The binder covered a largely helical surface of the DUF1244 domain-containing protein from Erythrobacteraceae, where a hydrophobic patch was bordered by loops and charged side chains. The binder was a 119-residue nanobody, numbered here sequentially along its chain. All structures, and all judgments of whether a mutation strengthened, weakened or preserved binding, were computed rather than measured.

Target sequence: MTTNAPDALDQLDDAVAAEAFRRLVRHLRHRHDAQNIELMGLAGFCRNCLADWIRDAGFEGDKLAARELIHGMPMDEWKSTRQAPATEEQLARMEASIAKNRVE

Starting nanobody: QVQLQESGGGLVQAGGSLRLSCAASGYDVDDNINAWYRQAPGKEREFVAAIFESGSITYADSVKGRFTISRDNAKNTVYLQMNSLKPEDTAVYYCAAFVSGRPFFESYWGQGTQVTVSS

Predicted complex (target, then binder):
Amino acid sequence: MTTNAPDALDQLDDAVAAEAFRRLVRHLRHRHDAQNIELMGLAGFCRNCLADWIRDAGFEGDKLAARELIHGMPMDEWKSTRQAPATEEQLARMEASIAKNRVE
Amino acid sequence: QVQLQESGGGLVQAGGSLRLSCAASGYDVDDNINAWYRQAPGKEREFVAAIFESGSITYADSVKGRFTISRDNAKNTVYLQMNSLKPEDTAVYYCAAFVSGRPFFESYWGQGTQVTVSS
């Protein structure tokens, strides 16, 4: 990553980026078999991160409203119908993955 | 600026109990994953227990039925109640937090508290 050149991603039209983001969110809702802990283990982020990111970008609802927007249902319903208990192995993978998020 | 401070460690006889506390600041314990790990001398750090934002809890097999993780959201504090302690529970116990979204999911660790179980 160079410090002297704009990132081409910054030039992506906002409407195009927004449509792609909505598609990502809907895809993650469809793939509810991929648990948030598993996403964290794979890539160091999950649906809750997306909820935080839209709040950072200006979404005016609170944390719960943002999470419900991203998950597409009330969080109590997600927890009861979609979320599985995390295993020790999943936690270990998450810990190792999160350590890679730090920028040196 | 996430900070975690463990307390409650000490020396206890086998069969005894201790309650560890982890005072958290810079994030809300009910919105993130909180966990306890331990490390005995010459061994790798091992998972003990975690409590998720949802209230779901996971324990390592070695502590199930003896240890209980809990939290007090008003005090922003996570606890580990350790009962029926054994000499093999002797370790430095670490509080950990896994905090989402700023800009990435990150881990934070306390300084550790020593638990020593004498036979």

At the start, binder I33, F47, A50, F52, F98 and F105 covered the nonpolar target residues I37, M40, C49, L91, M94 and I98. Around them, CDR1 aspartates paired with target K63 and R67, and framework Y37 and R45 engaged target E95. Each design was made from and compared with the reference, meaning the best design up to that point, initially the starting nanobody.

## Design 1: N32D

Predicted affinity for the N32D variant stayed about the same. In CDR1, N32 had no steady target contact, whereas the aspartate formed a salt bridge with target K63. Binder D28 lost its own bridge to that lysine, suggesting that one charge pair had simply replaced another. The mutation was not kept.

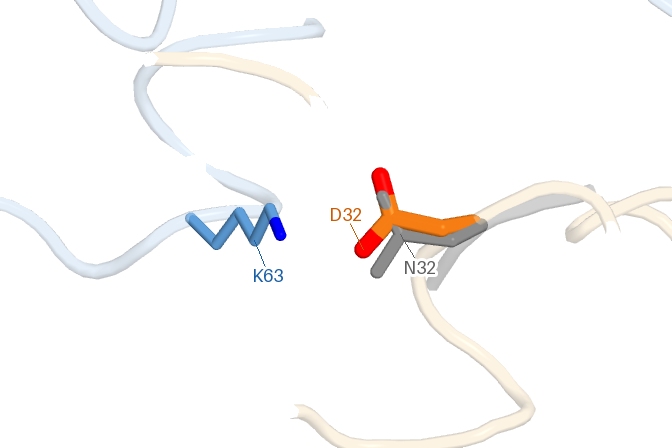
N32D beside target K63, with the old side chain in gray, the new one in orange and target residues in blue. The close-ups each come from a single predicted structure, whose polar contacts are dashed; the description keeps to bonds found in a majority of the models.

## Design 2: T58N

Carrying T58N, the modelled complex appeared less stable than the reference. The CDR2 threonine had hydrogen-bonded to the backbone of target A86 and rested against target L91. Asparagine lacks threonine's methyl group and may have been unable to fill both roles, although the variant could not be placed reliably enough to confirm this. T58 was retained.

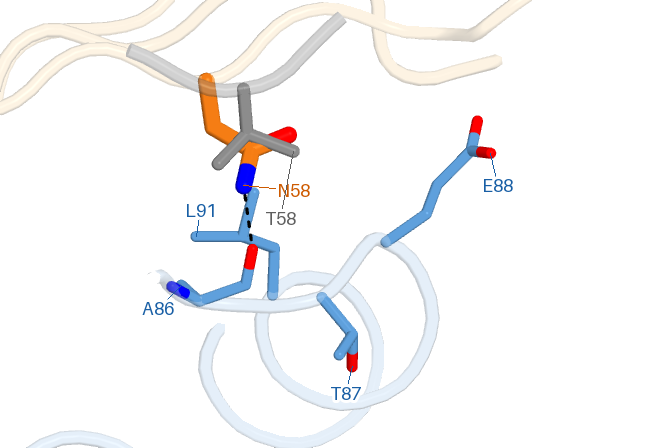
T58N with target A86, T87, E88 and L91.

## Design 3: F104P+Y108E

F104P+Y108E was likely a wash, according to the prediction. In CDR3, F104 had lain against target N101, while the proline met target F45, C49 and W53. Position 108 made no lasting contact in either form. Binder P103 exchanged its backbone hydrogen bond to target W53 for packing against target N101, and binder D61 came near the like-charged target E88. Gains and losses may have cancelled, and neither mutation was kept.

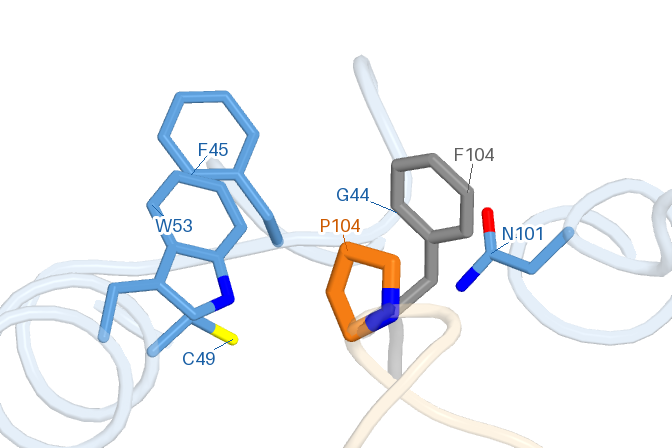
F104P with target G44, F45, C49, W53 and N101.

## Design 4: I33S+R102Y

The predicted effect of I33S+R102Y was to reduce binding relative to the reference. CDR1 residue I33 had touched target M40 and M94, and CDR3 residue R102 had formed a salt bridge with target D56. The variant's binding geometry was uncertain. Losing either the hydrophobic side chain or the positive charge could have been responsible, and both mutations were dropped.

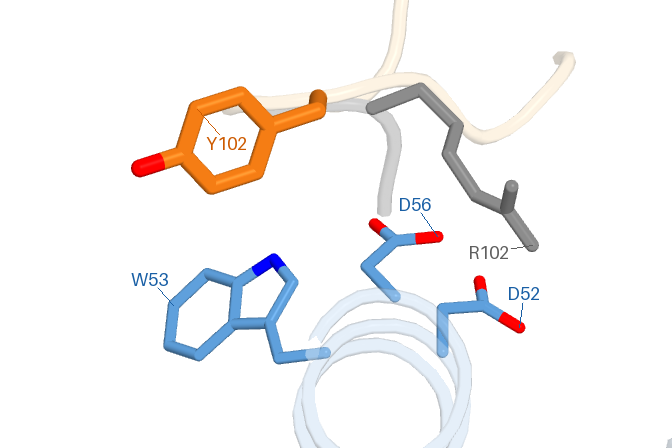
Binder R102Y with target D52, W53 and D56.

## Design 5: F98V+F105N

Computed affinity for F98V+F105N was essentially unchanged. Within CDR3, valine preserved the contacts of F98 with target M94 and I98, but not E95. The asparagine gave up the packing of F105 against target C49 and I98, kept its contacts with M40 and N101, and hydrogen-bonded to the G44 backbone. Elsewhere, binder D28 and P103 lost their bonds to target K63 and W53, respectively. The pair of aromatic rings thus seemed replaceable, but the reference stood.

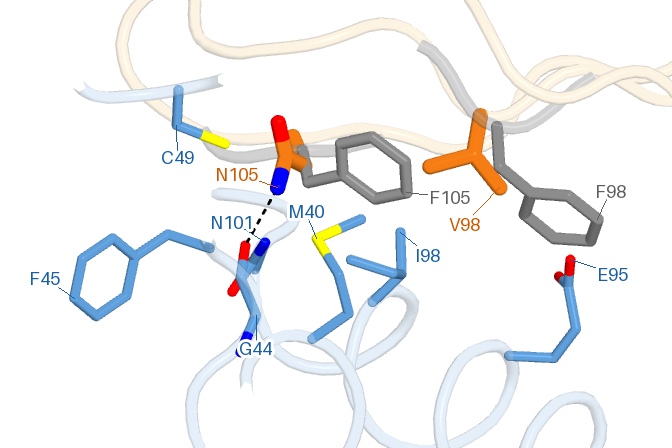
F98V+F105N with target M40, G44, C49, E95, I98 and N101.

## Design 6: G101L+S107R

With G101L+S107R, the complex was predicted to be less stable than the reference. In CDR3, G101 had only grazed target W53, and the S107 backbone had hydrogen-bonded to target R102. No dependable arrangement emerged for the variant. Leucine may have restricted the loop, or arginine may have been repelled by target R102, but their effects could not be separated. Neither was kept.

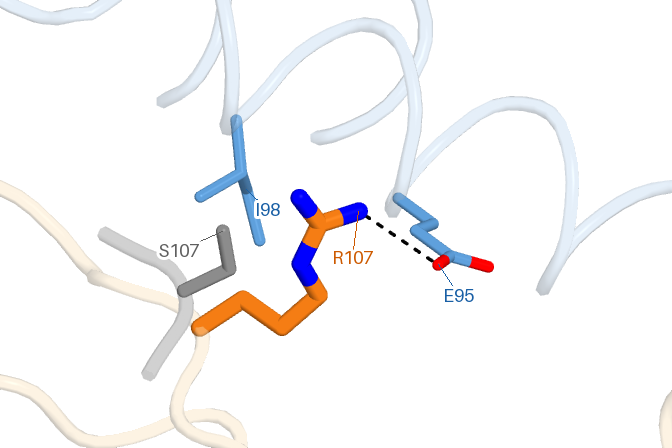
S107R with target E95 and I98.

## Design 7: S54D

S54D was predicted to be an improvement. The CDR2 serine had simply leaned on target K79. Aspartate maintained that contact and added a backbone hydrogen bond to K79 and a hydrogen bond to target Q83. No salt bridge to the lysine appeared, so a better-seated loop was a more plausible explanation than charge pairing. This design became the reference.

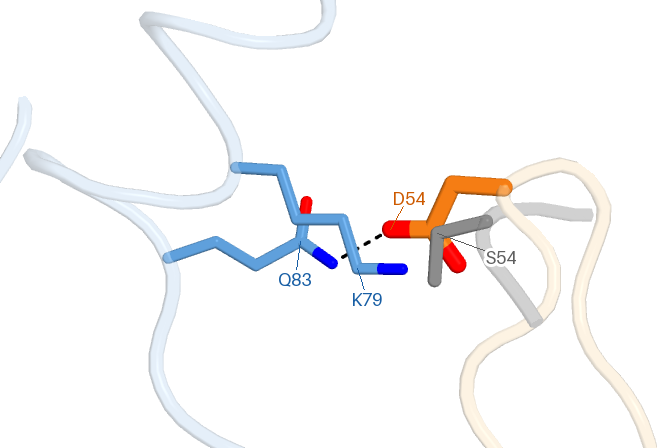
S54D with target K79 and Q83.

## Design 8: F105I

Relative to the reference, F105I improved predicted binding. Like phenylalanine, the CDR3 isoleucine sat against target M40, C49 and I98 and made a backbone hydrogen bond to target N101. The gains lay elsewhere, with binder I33 meeting target M40 and binder T58 meeting target L91. The smaller hydrophobic side chain may have let the nanobody settle more closely. F105I was carried forward.

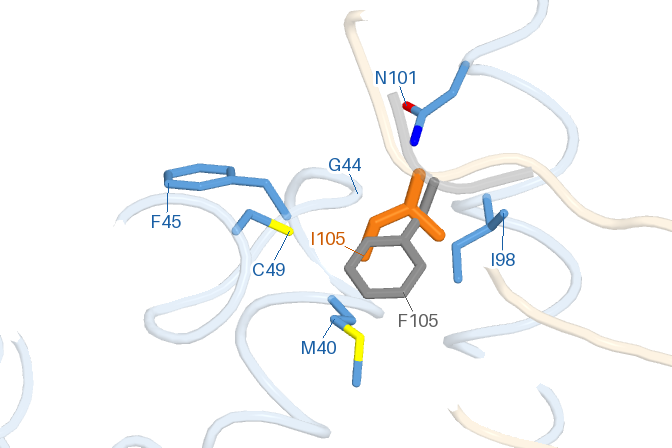
F105I with target M40, G44, F45, C49, I98 and N101.

## Design 9: F98G

Predicted affinity for the F98G variant fell sharply. F98 had covered target M94, E95 and I98, whereas glycine held no steady contact. Binder I33 also lost target M40, although binder R102 gained packing against target D56. Because valine had been tolerated in design 5, albeit alongside another mutation, position 98 seemed to need a hydrophobic side chain, though not necessarily a ring. F98 was retained.

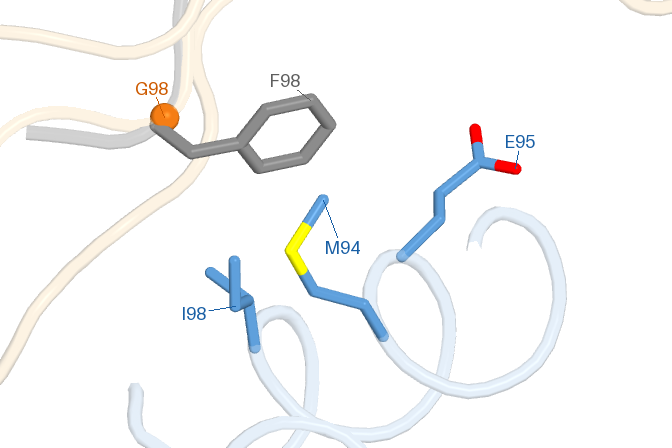
F98G with target M94, E95 and I98.

## Design 10: E53L

Carrying E53L, the modelled complex appeared about as stable as the reference. The CDR2 glutamate had hydrogen-bonded to target N48. Leucine instead packed against target N48 and R67, while binder D31 lost its backbone hydrogen bond to that arginine. The new packing may have offset the lost polar contacts, and the mutation was not adopted.

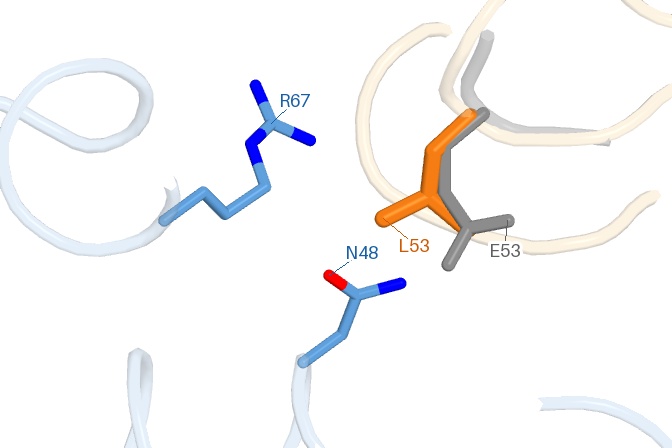
E53L with target N48 and R67.

## Design 11: D54N

D54N was likely neutral for predicted binding. Asparagine reproduced the aspartate's contacts in CDR2, including the packing and backbone hydrogen bond with target K79 and the hydrogen bond to target Q83. This supported the inference that position 54 did not need a negative charge. The reference kept D54.

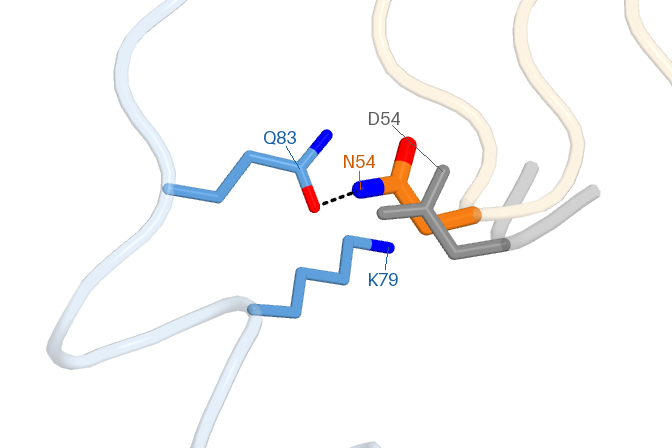
D54N with target K79 and Q83.

## Design 12: F52Q+E53D

The computed effect of F52Q+E53D was to improve binding over the reference. In CDR2, F52 had contacted target I37, A86 and L91. Glutamine stayed against A86 and hydrogen-bonded to the backbone of target A84, while the shorter acid at position 53 switched its hydrogen bond from target N48 to Q83.

Binder D54, S56 and R102 gained packing against target Q83, P85 and D56, respectively. Binder D31 and I33 lost packing against target K63 and M40, and binder Y37 lost its hydrogen bond to target E95. A closer fit to the target's Q83–A86 loop may have outweighed these losses, though neither mutation could be credited alone. Both were carried forward.

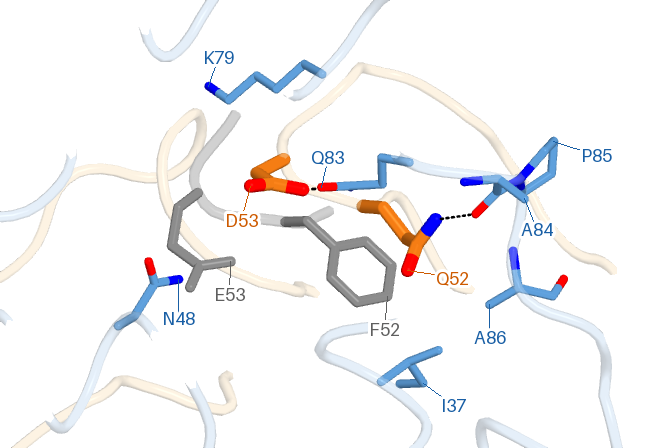
F52Q+E53D with target I37, N48, Q83, A84, P85 and A86.

## Design 13: F104G

Predicted affinity for F104G remained about level with the reference. The CDR3 phenylalanine had rested on target N101, whereas glycine only brushed target G44, F45, C49 and N101. Binder I105 traded packing against target F45 for a hydrogen bond between its backbone and that of G44, and binder D31 gained a salt bridge with target R67. In apparent compensation, binder I33 lost target M94 and binder Q52 lost its bond to target A84. The reference was unchanged.

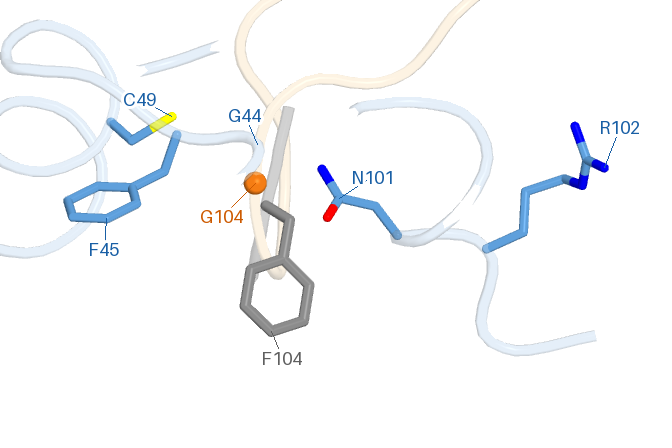
F104G with target G44, F45, C49, N101 and R102.

## Design 14: P103Y

With P103Y, the computed complex appeared roughly as stable as the reference. Both residues at this CDR3 position bonded to target W53 through the backbone, which may explain why the side chain mattered little. Binder R102 added a backbone hydrogen bond to W53 and binder D31 paired with target R67, but binder Q52 lost its bond to target A84. The reference again stood.

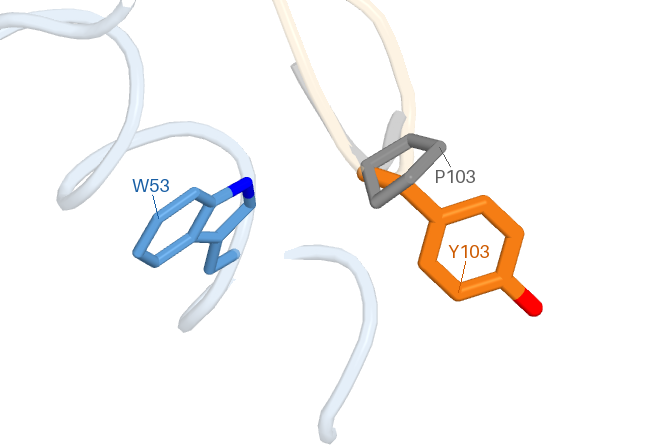
P103Y with target W53.

## Design 15: D54V+P103Y

D54V+P103Y was a likely improvement in predicted binding. D54 had been lying against target K79 and Q83, whereas valine packed against K79 and made a backbone hydrogen bond to it. Y103 preserved the backbone bond to target W53. Binder Q52 shifted its hydrogen bond from the target A84 backbone to that of A86, against which it no longer packed, and binder D53 released target Q83. Binder D31 and I33 regained packing against target K63 and M40.

Since P103Y alone had been neutral, the gain pointed to D54V, either by itself or in concert with the tyrosine. Valine may have suited the aliphatic stem of target K79. Both mutations entered the reference.

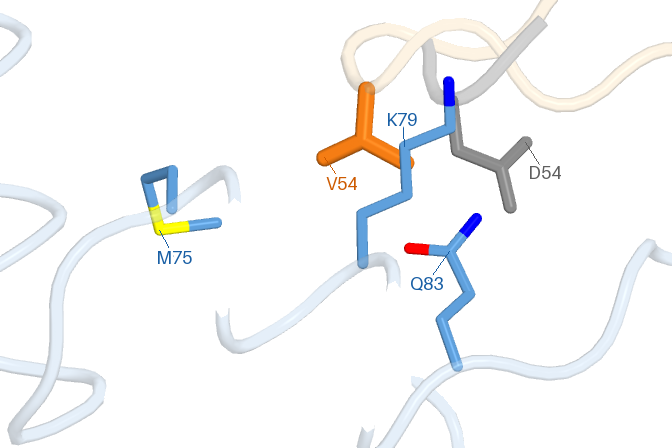
D54V with target M75, K79 and Q83.

## Design 16: F104G

Relative to the updated reference, F104G improved predicted binding. Packing against target N101 again gave way to glancing contacts, now with target G44, F45, C49, W53 and N101. Nearby, binder S100 met target C49, the binder G101 backbone bonded to target W53, and binder Y103 lay against target R102. Binder I33 lost target M94, and binder R102 lost its packing and salt bridge with target D56.

The same mutation had been neutral in design 13. Glycine may have allowed CDR3 to rearrange favorably once the adjacent proline was gone, although position 54 also differed. F104G was kept.

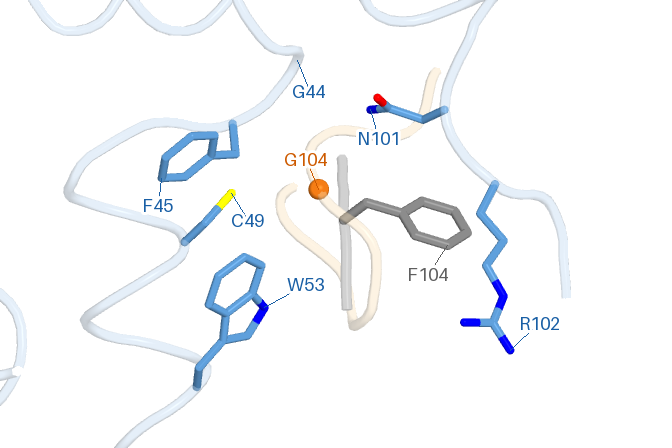
F104G with target G44, F45, C49, W53, N101 and R102.

## The resulting nanobody

Design 16 was the best overall, differing from the start by F52Q+E53D+S54V+P103Y+F104G+F105I. It was predicted to bind far better than the starting nanobody, and its interface was modelled with confidence.

Final sequence: QVQLQESGGGLVQAGGSLRLSCAASGYDVDDNINAWYRQAPGKEREFVAAIQDVGSITYADSVKGRFTISRDNAKNTVYLQMNSLKPEDTAVYYCAAFVSGRYGIESYWGQGTQVTVSS

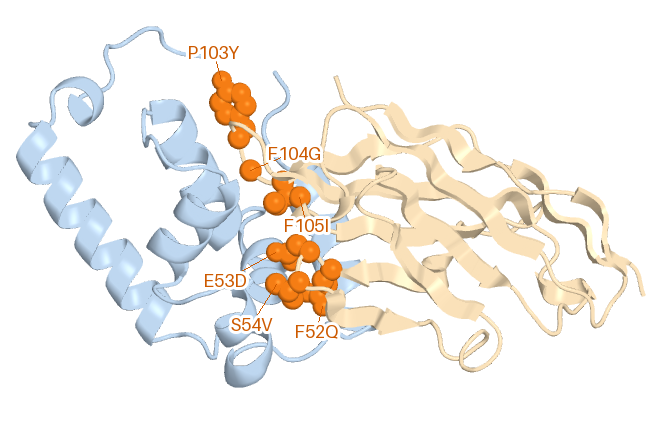
The final complex, with the target in pale blue, the binder in pale orange and side chains that differ from the start as orange spheres.

## What the predictions favored

The predictions favored hydrophobic coverage of the target's nonpolar patch, with binder F98 against M94 and I98, binder I105 against M40, C49 and I98, and binder I33 against M40. Binder F47, A50 and T58 covered target L91. Size needed matching to each site, since isoleucine outperformed phenylalanine at position 105, whereas removing the side chain at position 98 was very costly.

In CDR2, the favored arrangement had polar Q52 and T58 bonding to the target A86 backbone, a short acid at position 53 engaging target N48 and R67, and valine at position 54 against target K79. In CDR3, it combined Y103 with a flexible G104, and the loop's backbone bonded to target G44, W53 and N101. Salt bridges from binder D28 and D31 to target K63, and from binder R45 to target E95, were present in the final complex but were never tested directly.

The predictions argued against F98G and T58N, and against I33S+R102Y and G101L+S107R as pairs. They gave no reward for another acid beside target K63, and they favored glycine at binder position 104 only after D54V+P103Y was in place.